Designing a minibinder against CsgH

The target is CsgH, a curli-like amyloid fiber formation chaperone from Agrobacterium.

Target sequence: MVPFFLNALFADGAIAQSSDIYLGTVTDERVTRCGILVNADDMIRIEPFLEGRKDLQGRVVLDLIKDSAAGKSQSRQASGFANGAAGKILASTGRPSDVTVVLTATDRSGKALCEMRRSMKFDAAPTKI

Starting binder sequence: SESITEADQRAVDALLDLLGAMRKAGASKEARKAVRALLQSYAQKYSDFEYYYKDDDGDDVKIFPPLA

Predicted structure:
Amino acid sequence: MVPFFLNALFADGAIAQSSDIYLGTVTDERVTRCGILVNADDMIRIEPFLEGRKDLQGRVVLDLIKDSAAGKSQSRQASGFANGAAGKILASTGRPSDVTVVLTATDRSGKALCEMRRSMKFDAAPTKI
Amino acid sequence: SESITEADQRAVDALLDLLGAMRKAGASKEARKAVRALLQSYAQKYSDFEYYYKDDDGDDVKIFPPLA
Repeated sequence: MVPFFLNALFADGAIAQSSDIYLGTVTDERVTRCGILVNADDMIRIEPFLEGRKDLQGRVVLDLIKDSAAGKSQSRQASGFANGAAGKILASTGRPSDVTVVLTATDRSGKALCEMRRSMKFDAAPTKI
Repeated sequence: SESITEADQRAVDALLDLLGAMRKAGASKEARKAVRALLQSYAQKYSDFEYYYKDDDGDDVKIFPPLA
């Protein structure tokens, strides 16, 4: 971890340290693990991941349901994936809010690879003085 | 399909919040339509993205891209 004092706590663990990992349910032996990375800064950033065989191809769908003082809203992002990468999905939403994420991944034939539903609560971002 | 930029995600999030607040405040149909039109432009730009808002009955309503 170099440089340690600058962001060693966050450079290697910045993705993992400043991001909480939520594991999904693996539904196929070609997948080793799957889920979402959640980074809660001024915005809540959510990124799906799917790890497994490098020749695996398919589609990832991420639904984001936000409940806030403004009411309820929903968005859905979908992307193809290949080589064990979940494509180009990065969802962002504001806080304070209650957020439900629904993740589904399927192969090209529609067989389930990963499933996840997770509800999270986010308070207002800390005010910087 | 294009990856959505963080700036565009902030804009979409703000527009969805605005639409929710307008519904709660009883904003006119015309005013809400204007906000939905902005969201439709994002749905057109990012064709792999779908956006929904809650209507007055609590049902999810999809925001479609404008007709080509």

Every structure and binding effect described here is a computational prediction, not a measurement.

Trial 1 makes four mutations in the binder: Q9D, K24E, E50T and D60Q. On the first helix, Q9 hydrogen bonds to the backbone of target L90 and S92, and K24 to that of target A69. On the strands, E50 pairs backbone to backbone with target R76, and D60 grazes target Q74. The variant is predicted to bind worse and is dropped. It has no reliable pose, so the loss cannot be traced to any one change.

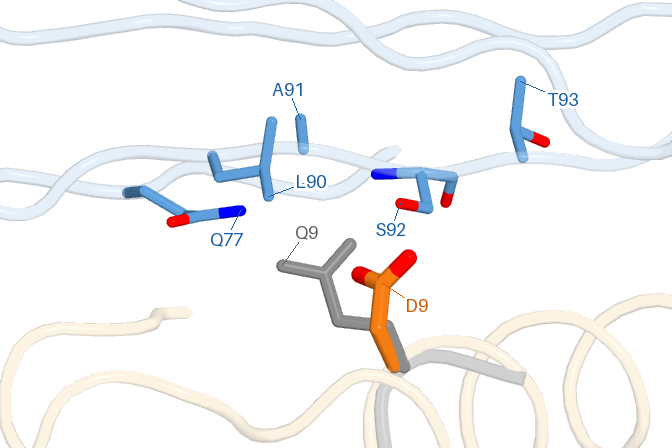
Q9D overlaid on the earlier pose near target Q77 and L90 to T93, with the old side chain in gray, the new one in orange and target residues in blue. Each close-up shows one of several predicted models, with close polar atoms joined by dashes; some don't hold up in repeat predictions, and the text doesn't count them.

Trial 2 tries K54R on the binder's first strand, where the lysine lies against target K72. Predicted binding is about the same, and the starting design stays. The arginine only brushes K72, while binder Y52 gains a hydrogen bond to target Q74 and binder Y53 meets target S73. Exchanging one long, positive side chain for another probably changes little here.

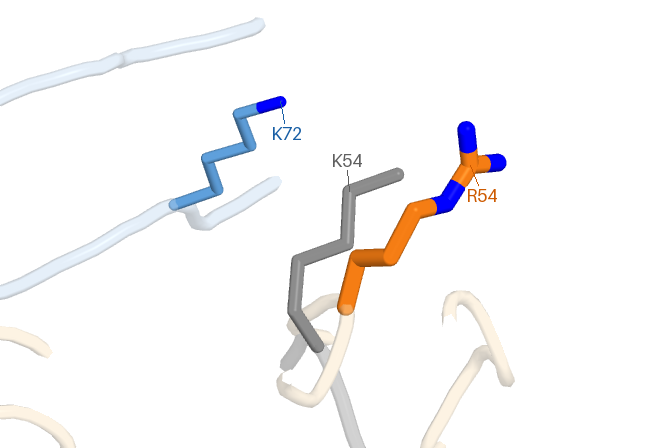
K54R beside target K72.

Trial 3 pairs Q9R with F49Y. Besides its hydrogen bonds, binder Q9 rests on target A91 and S92, while F49, on the first strand, rests on target Q77. The pair is predicted to bind about as well as the start and is not kept. R9 lies along target L90 and S92 and hydrogen bonds to S92, and Y49 bonds to the backbone of target K88. The new contacts may simply make up for the old ones.

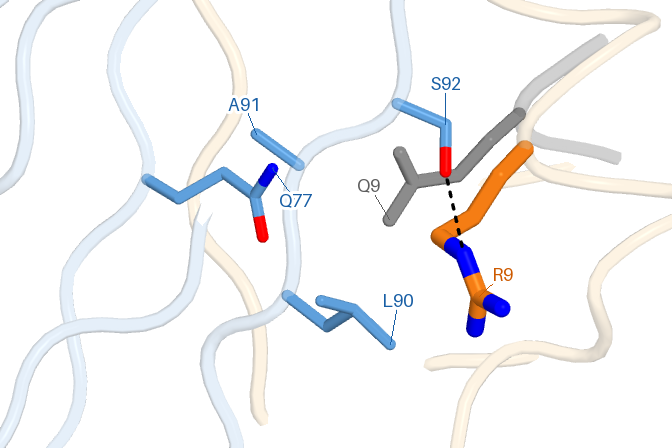
Q9R with target Q77, L90, A91 and S92.

In trial 4 the mutations are G20F and E50Q. Binder G20, in the first helix, hardly reaches target A70, and E50 lies against target R76 as well as pairing with its backbone. Predicted binding is essentially unchanged, so neither is carried forward. F20 covers target A70 and G71, and Q50 keeps the glutamate's contacts. This suggests that position 50 does not depend on a negative charge, despite the arginine next to it.

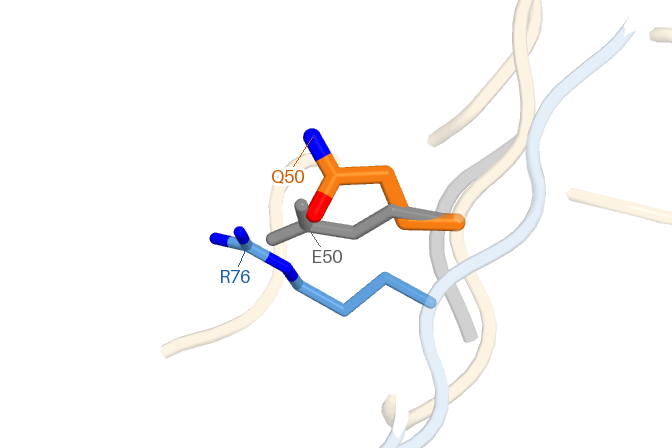
E50Q next to target R76.

Trial 5 combines S3N, D48N, F49Y and Y51L. Binder S3, in the N-terminal loop, skims target K88, and D48, in the loop before the first strand, pairs with the backbone of target A78. F49 and Y51 sit on target Q77 and S75, respectively. This variant is predicted to bind far better and becomes the best design so far, with all four mutations kept.

N3 now hydrogen bonds to the backbone of target K88, and N48 adds a bond to the backbone of target A78. Y49 spans target S75 and Q77, while L51 makes only light contact. Binder I4 and Q9 also engage target Q77, and binder E6 meets target L90. The amides may help by anchoring two loops to exposed target backbone, but no single mutation can be credited.

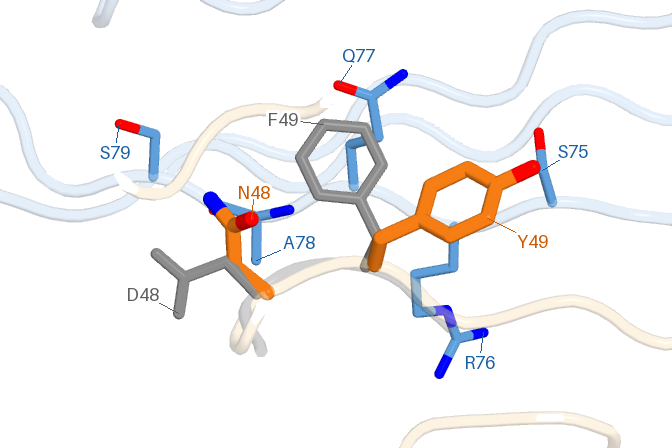
F49Y and D48N along target S75 to S79.

Trial 6 tests N3V and Y49F, changing the binder's asparagine that bonds to target K88 and its tyrosine over target S75 and Q77. The prediction is for worse binding, and the trial 5 design stands. V3 touches K88 without a hydrogen bond, F49 keeps the ring's contacts, and binder E6 loses target L90. Both mutations remove a polar group, and either loss could be responsible.

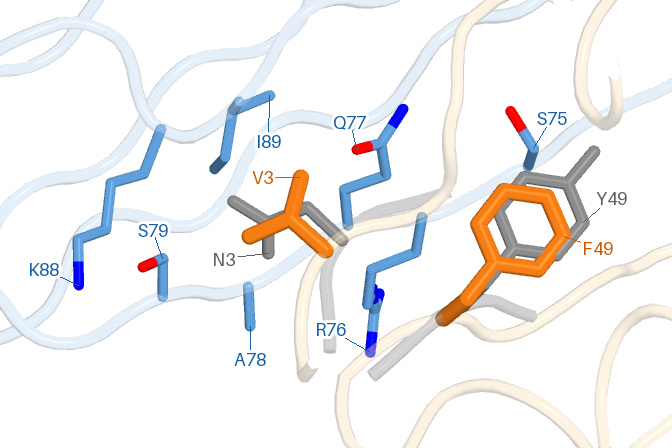
Y49F and N3V with target S75 to S79, K88 and I89.

Trial 7 introduces I4Y and Q9E. Binder I4 leans on target Q77, and Q9 hydrogen bonds both to that residue and to the backbone of target L90 and S92. Binding is predicted to be far worse, and both are discarded. No dependable pose emerges. A glutamate side chain cannot donate hydrogen bonds as glutamine does, which may matter, although the bulky tyrosine could also be at fault.

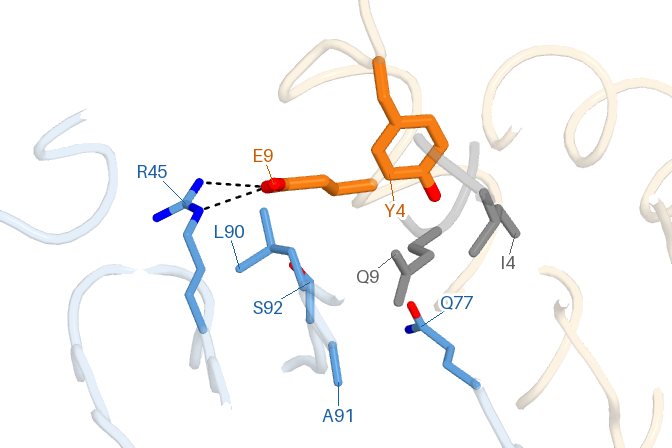
Q9E and I4Y near target R45, Q77 and L90 to S92.

Trial 8 changes only N48V. Binder N48 holds the backbone of target A78 through both its own backbone and its side chain. The variant is predicted to bind far worse and is set aside. The binder adopts a different pose, with V48 against target L90. Valine has no side-chain hydrogen bonds to offer, and its branched shape may suit this loop poorly, so the end of the strand pairing probably loses its anchor.

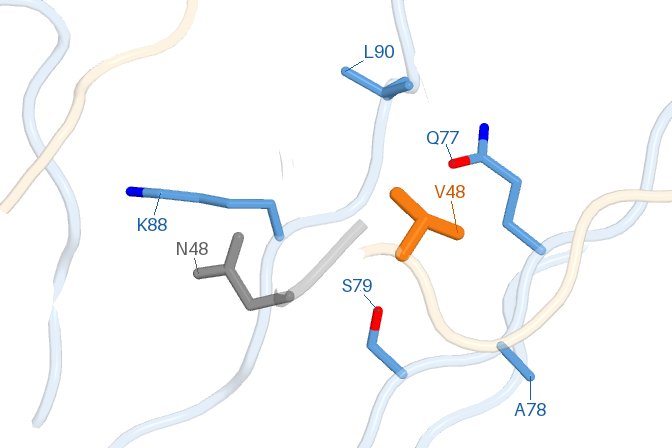
N48V near target Q77 to S79, K88 and L90, with the old binder overlaid on the variant's pose.

Trial 9 brings together V12I, Y49F, E50Y and L51Y. Binder V12, in the first helix, has no consistent target contact, while Y49, E50 and L51 run along target Q74 to Q77. Predicted binding is far worse, so the best design so far is unchanged. The model finds no convincing pose. Three consecutive aromatic residues might crowd the strand, but that is only a guess with so many changes at once.

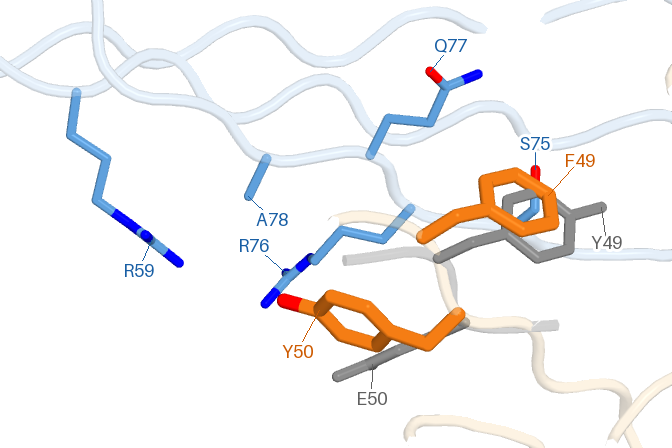
E50Y and Y49F with target R59 and S75 to A78.

The mutations in trial 10 are R10E and Y49W. Binder R10, on the first helix, forms a salt bridge with target D42 and lies against target M43, and Y49 covers target S75 and Q77. This design is predicted to bind worse and is not adopted. E10 still touches M43, but the salt bridge is gone, and W49 only grazes the target strand. Binder N3 also loses its bond to target K88. Both the reversed charge and the oversized ring are plausible causes.

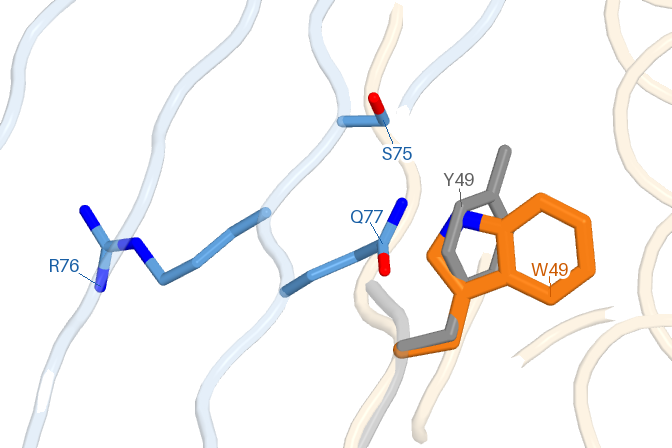
Y49W beside target S75, R76 and Q77.

Trial 11 makes I4T, Q9N, R10H and Y49F. In the binder, I4, Q9 and Y49 all meet target Q77, Q9 also holds target L90 to S92, and R10 pairs with target D42. The set is predicted to bind far worse and is rejected. T4 hydrogen bonds to Q77, and F49 keeps the tyrosine's contacts. N9 still bonds to Q77 and L90 but no longer reaches A91 or S92, and H10 makes no salt bridge. The shorter side chains may loosen the helix's hold, though their effects are not separated.

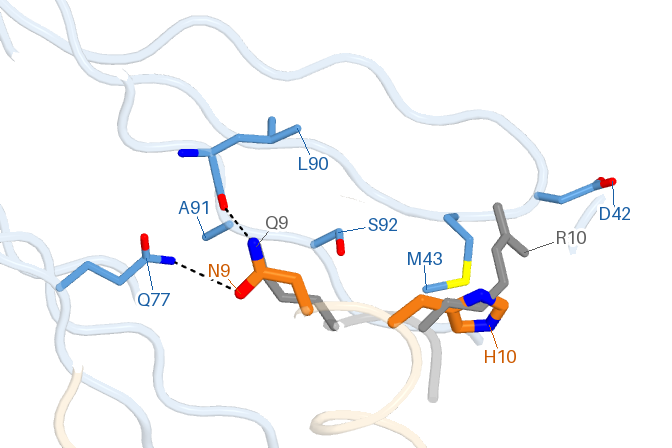
Q9N and R10H among target D42, M43, Q77 and L90 to S92.

Trial 12 is the single mutation E6D. Binder E6, early in the first helix, forms a salt bridge with target R45 and rests against both R45 and L90. Predicted binding becomes far worse, and the glutamate stays. The variant has no trustworthy pose. Aspartate keeps the charge but is one methylene shorter, so the position probably needs glutamate's length to reach the arginine and lie against the leucine.

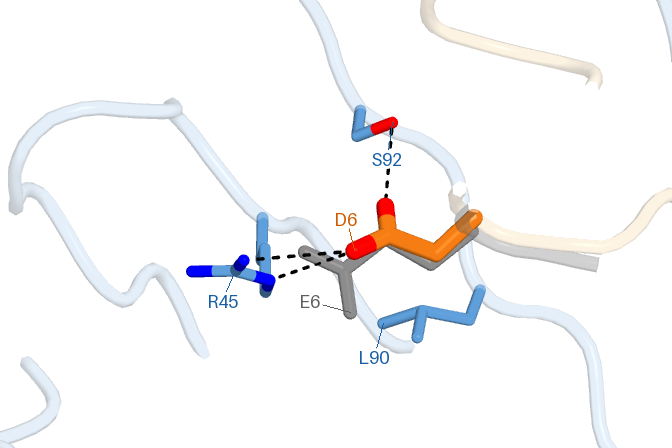
E6D near target R45, L90 and S92.

Trial 13 looks at L16D, in the binder's first helix, where the leucine lightly contacts target A70 and S73. The variant is predicted to bind worse, so the leucine is retained. D16 gains a hydrogen bond to S73, but binder E6 loses target L90 and binder K54 loses a backbone bond with target K72. Aspartate is a poor helix former and is costly to shield from water, which may outweigh its new bond.

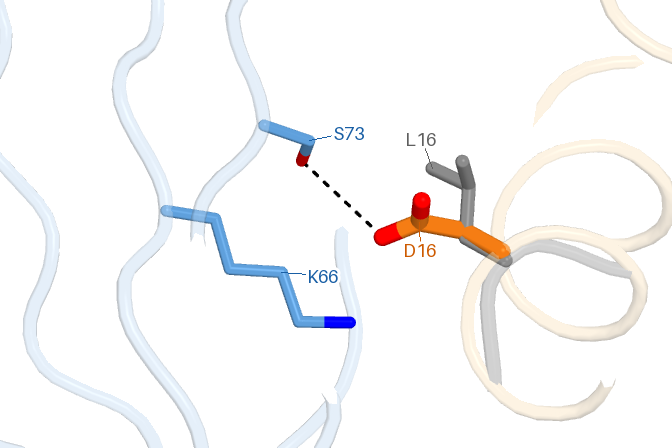
L16D with target K66 and S73.

Trial 14 alters the binder's first strand with L51N and Y52T. L51 sits loosely by target Q74 and S75, while Y52 pairs with the backbone of Q74 and lays its ring against that residue. Far worse binding is predicted, and neither mutation is kept. N51 touches S75 and T52 preserves the backbone pairing, but the ring contact disappears, as does the packing of binder E50 on target R76. Backbone pairing alone seems insufficient, and the small polar residues may also support the binder's fold less well.

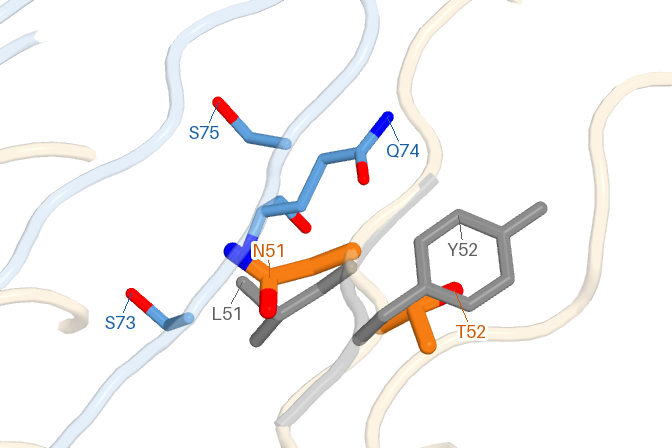
Y52T and L51N along target S73, Q74 and S75.

Trial 15 makes I4P in the binder's N-terminal loop, where the isoleucine rests on target Q77. It is predicted to bind better and becomes the best design so far. P4 keeps the contact with Q77. Its neighbor N3 gives up target K88 and instead hydrogen bonds to target Q77 and the backbone of target A78, while binder Y49 loses target S75. Proline restricts the backbone, and it may hold the loop in a shape that presents N3 to the target strand.

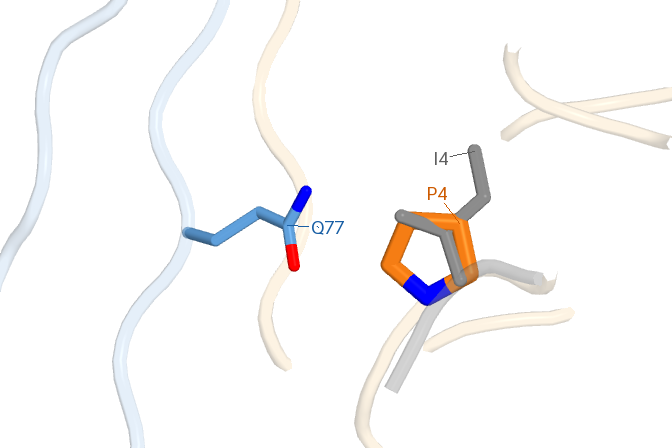
I4P beside target Q77.

Trial 16 applies Q9S, L16K, Y49T and L51V. Binder Q9 bridges target Q77 and the L90 to S92 stretch, and L16, Y49 and L51 rest on target S73, Q77 and S75, respectively. The result is predicted to bind far worse, leaving the trial 15 design in place. No pose can be assigned with confidence. Three side chains shrink and a fourth gains a charge, so lost packing is a reasonable but unconfirmed explanation.

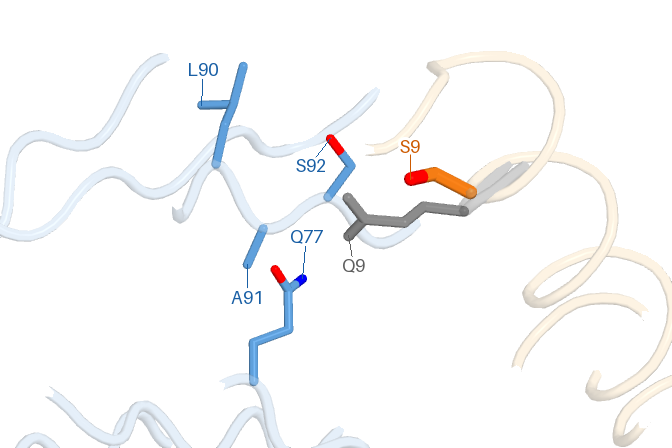
Q9S overlaid on the earlier pose near target Q77, L90, A91 and S92.

Trial 17 tests Q9K alone, replacing the binder's glutamine that bonds to target Q77 and the backbone of target L90 and S92. Predicted binding is far worse, and the glutamine stays. There is no reliable pose to inspect. Positive charge alone is an unlikely explanation, since arginine was tolerated alongside F49Y in trial 3. Glutamine and arginine both end in flat groups that can hydrogen bond in several directions, and lysine's tip may not substitute for them.

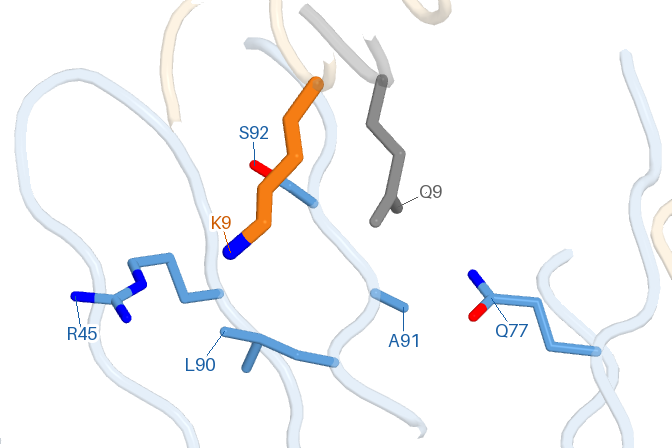
Q9K with target R45, Q77 and L90 to S92.

Trial 18 pairs D17N with E50S. Binder D17, in the first helix, forms a salt bridge with target K66 and touches target A70, and E50 lies against target R76 and pairs with its backbone. The variant is predicted to bind better and takes over as the best design so far, with both mutations kept.

The pose shifts, and the strand pairing slides by two residues. Binder N48 now pairs with target R76, S50 with target Q74, and Y52 with target K72. Binder Y49 regains target S75. N17 loses the salt bridge and only brushes A70, and binder D13 lets go of target T93. The new alignment may fit better overall, but which mutation brings it about is unknown.

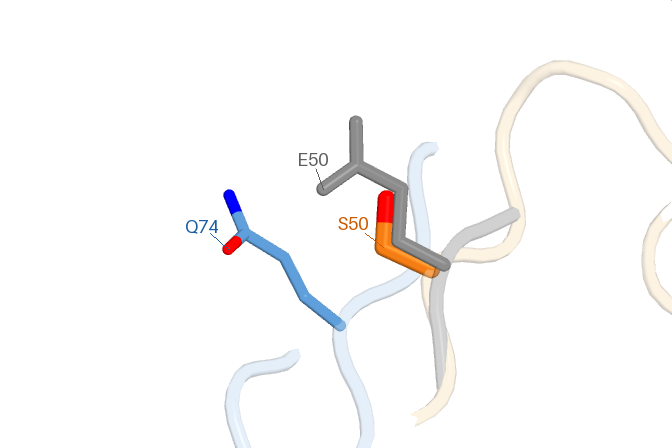
E50S near target Q74, with the old binder overlaid on the variant's pose.

Trial 19 combines E6D and S50P. Binder E6 still pairs with target R45 and rests on target L90, and S50 bonds backbone to backbone with target Q74. The pair is predicted to bind far worse and is dropped. No credible pose is found. E6D was already damaging by itself in trial 12, and proline lacks the backbone NH used in strand pairing, so both could contribute.

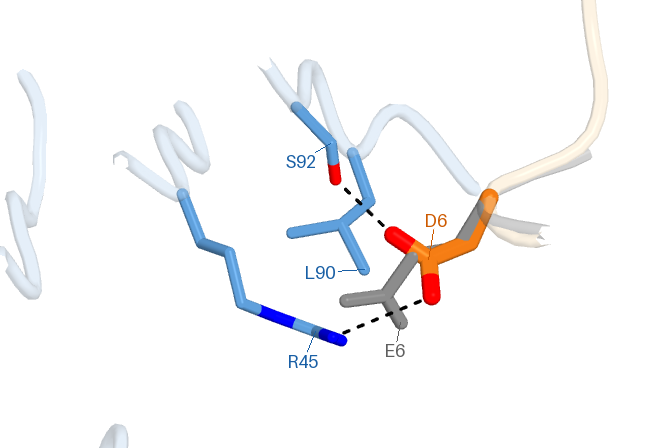
E6D beside target R45, L90 and S92.

The best design overall comes from trial 18 and carries S3N, I4P, D17N, D48N, F49Y, E50S and Y51L. It is predicted to bind far better than the starting design, and its interface is modelled with confidence.

Final binder sequence: SENPTEADQRAVDALLNLLGAMRKAGASKEARKAVRALLQSYAQKYSNYSLYYKDDDGDDVKIFPPLA

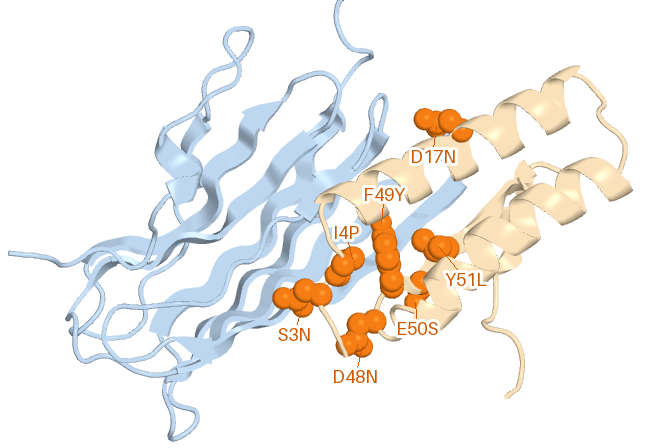
The final complex, with the target in pale blue, the binder in pale orange and side chains that differ from the start as orange spheres.

The predictions favor a binder that pairs a strand with target K72 to R76 and sets a helix against the neighboring charged residues and exposed backbone. On the binder's helix, they favor a full-length glutamate at position 6 for target R45 and L90, and glutamine at 9 for target L90 to S92. Arginine at 10 pairs with target D42, and aspartate at 13 with target K66, although position 13 was never varied. Leucine is preferred to aspartate at 16, and the salt bridge from 17 appears dispensable.

Around the binder's strand, the favored design has asparagine at 48, tyrosines at 49 and 52, a small serine at 50 and leucine at 51, though most of these were tested only in combination. In the N-terminal loop, proline at 4 and asparagine at 3 sit against target Q77, with the asparagine also bonding to the backbone of target A78.

The clearest things to avoid, each predicted to weaken binding by itself, are aspartate at binder position 6 or 16, lysine at 9 and valine at 48. Combined mutations also argue, less firmly, against shortening the side chain at 9, removing the positive charge at 10, losing the ring at 52 or placing proline within the paired strand.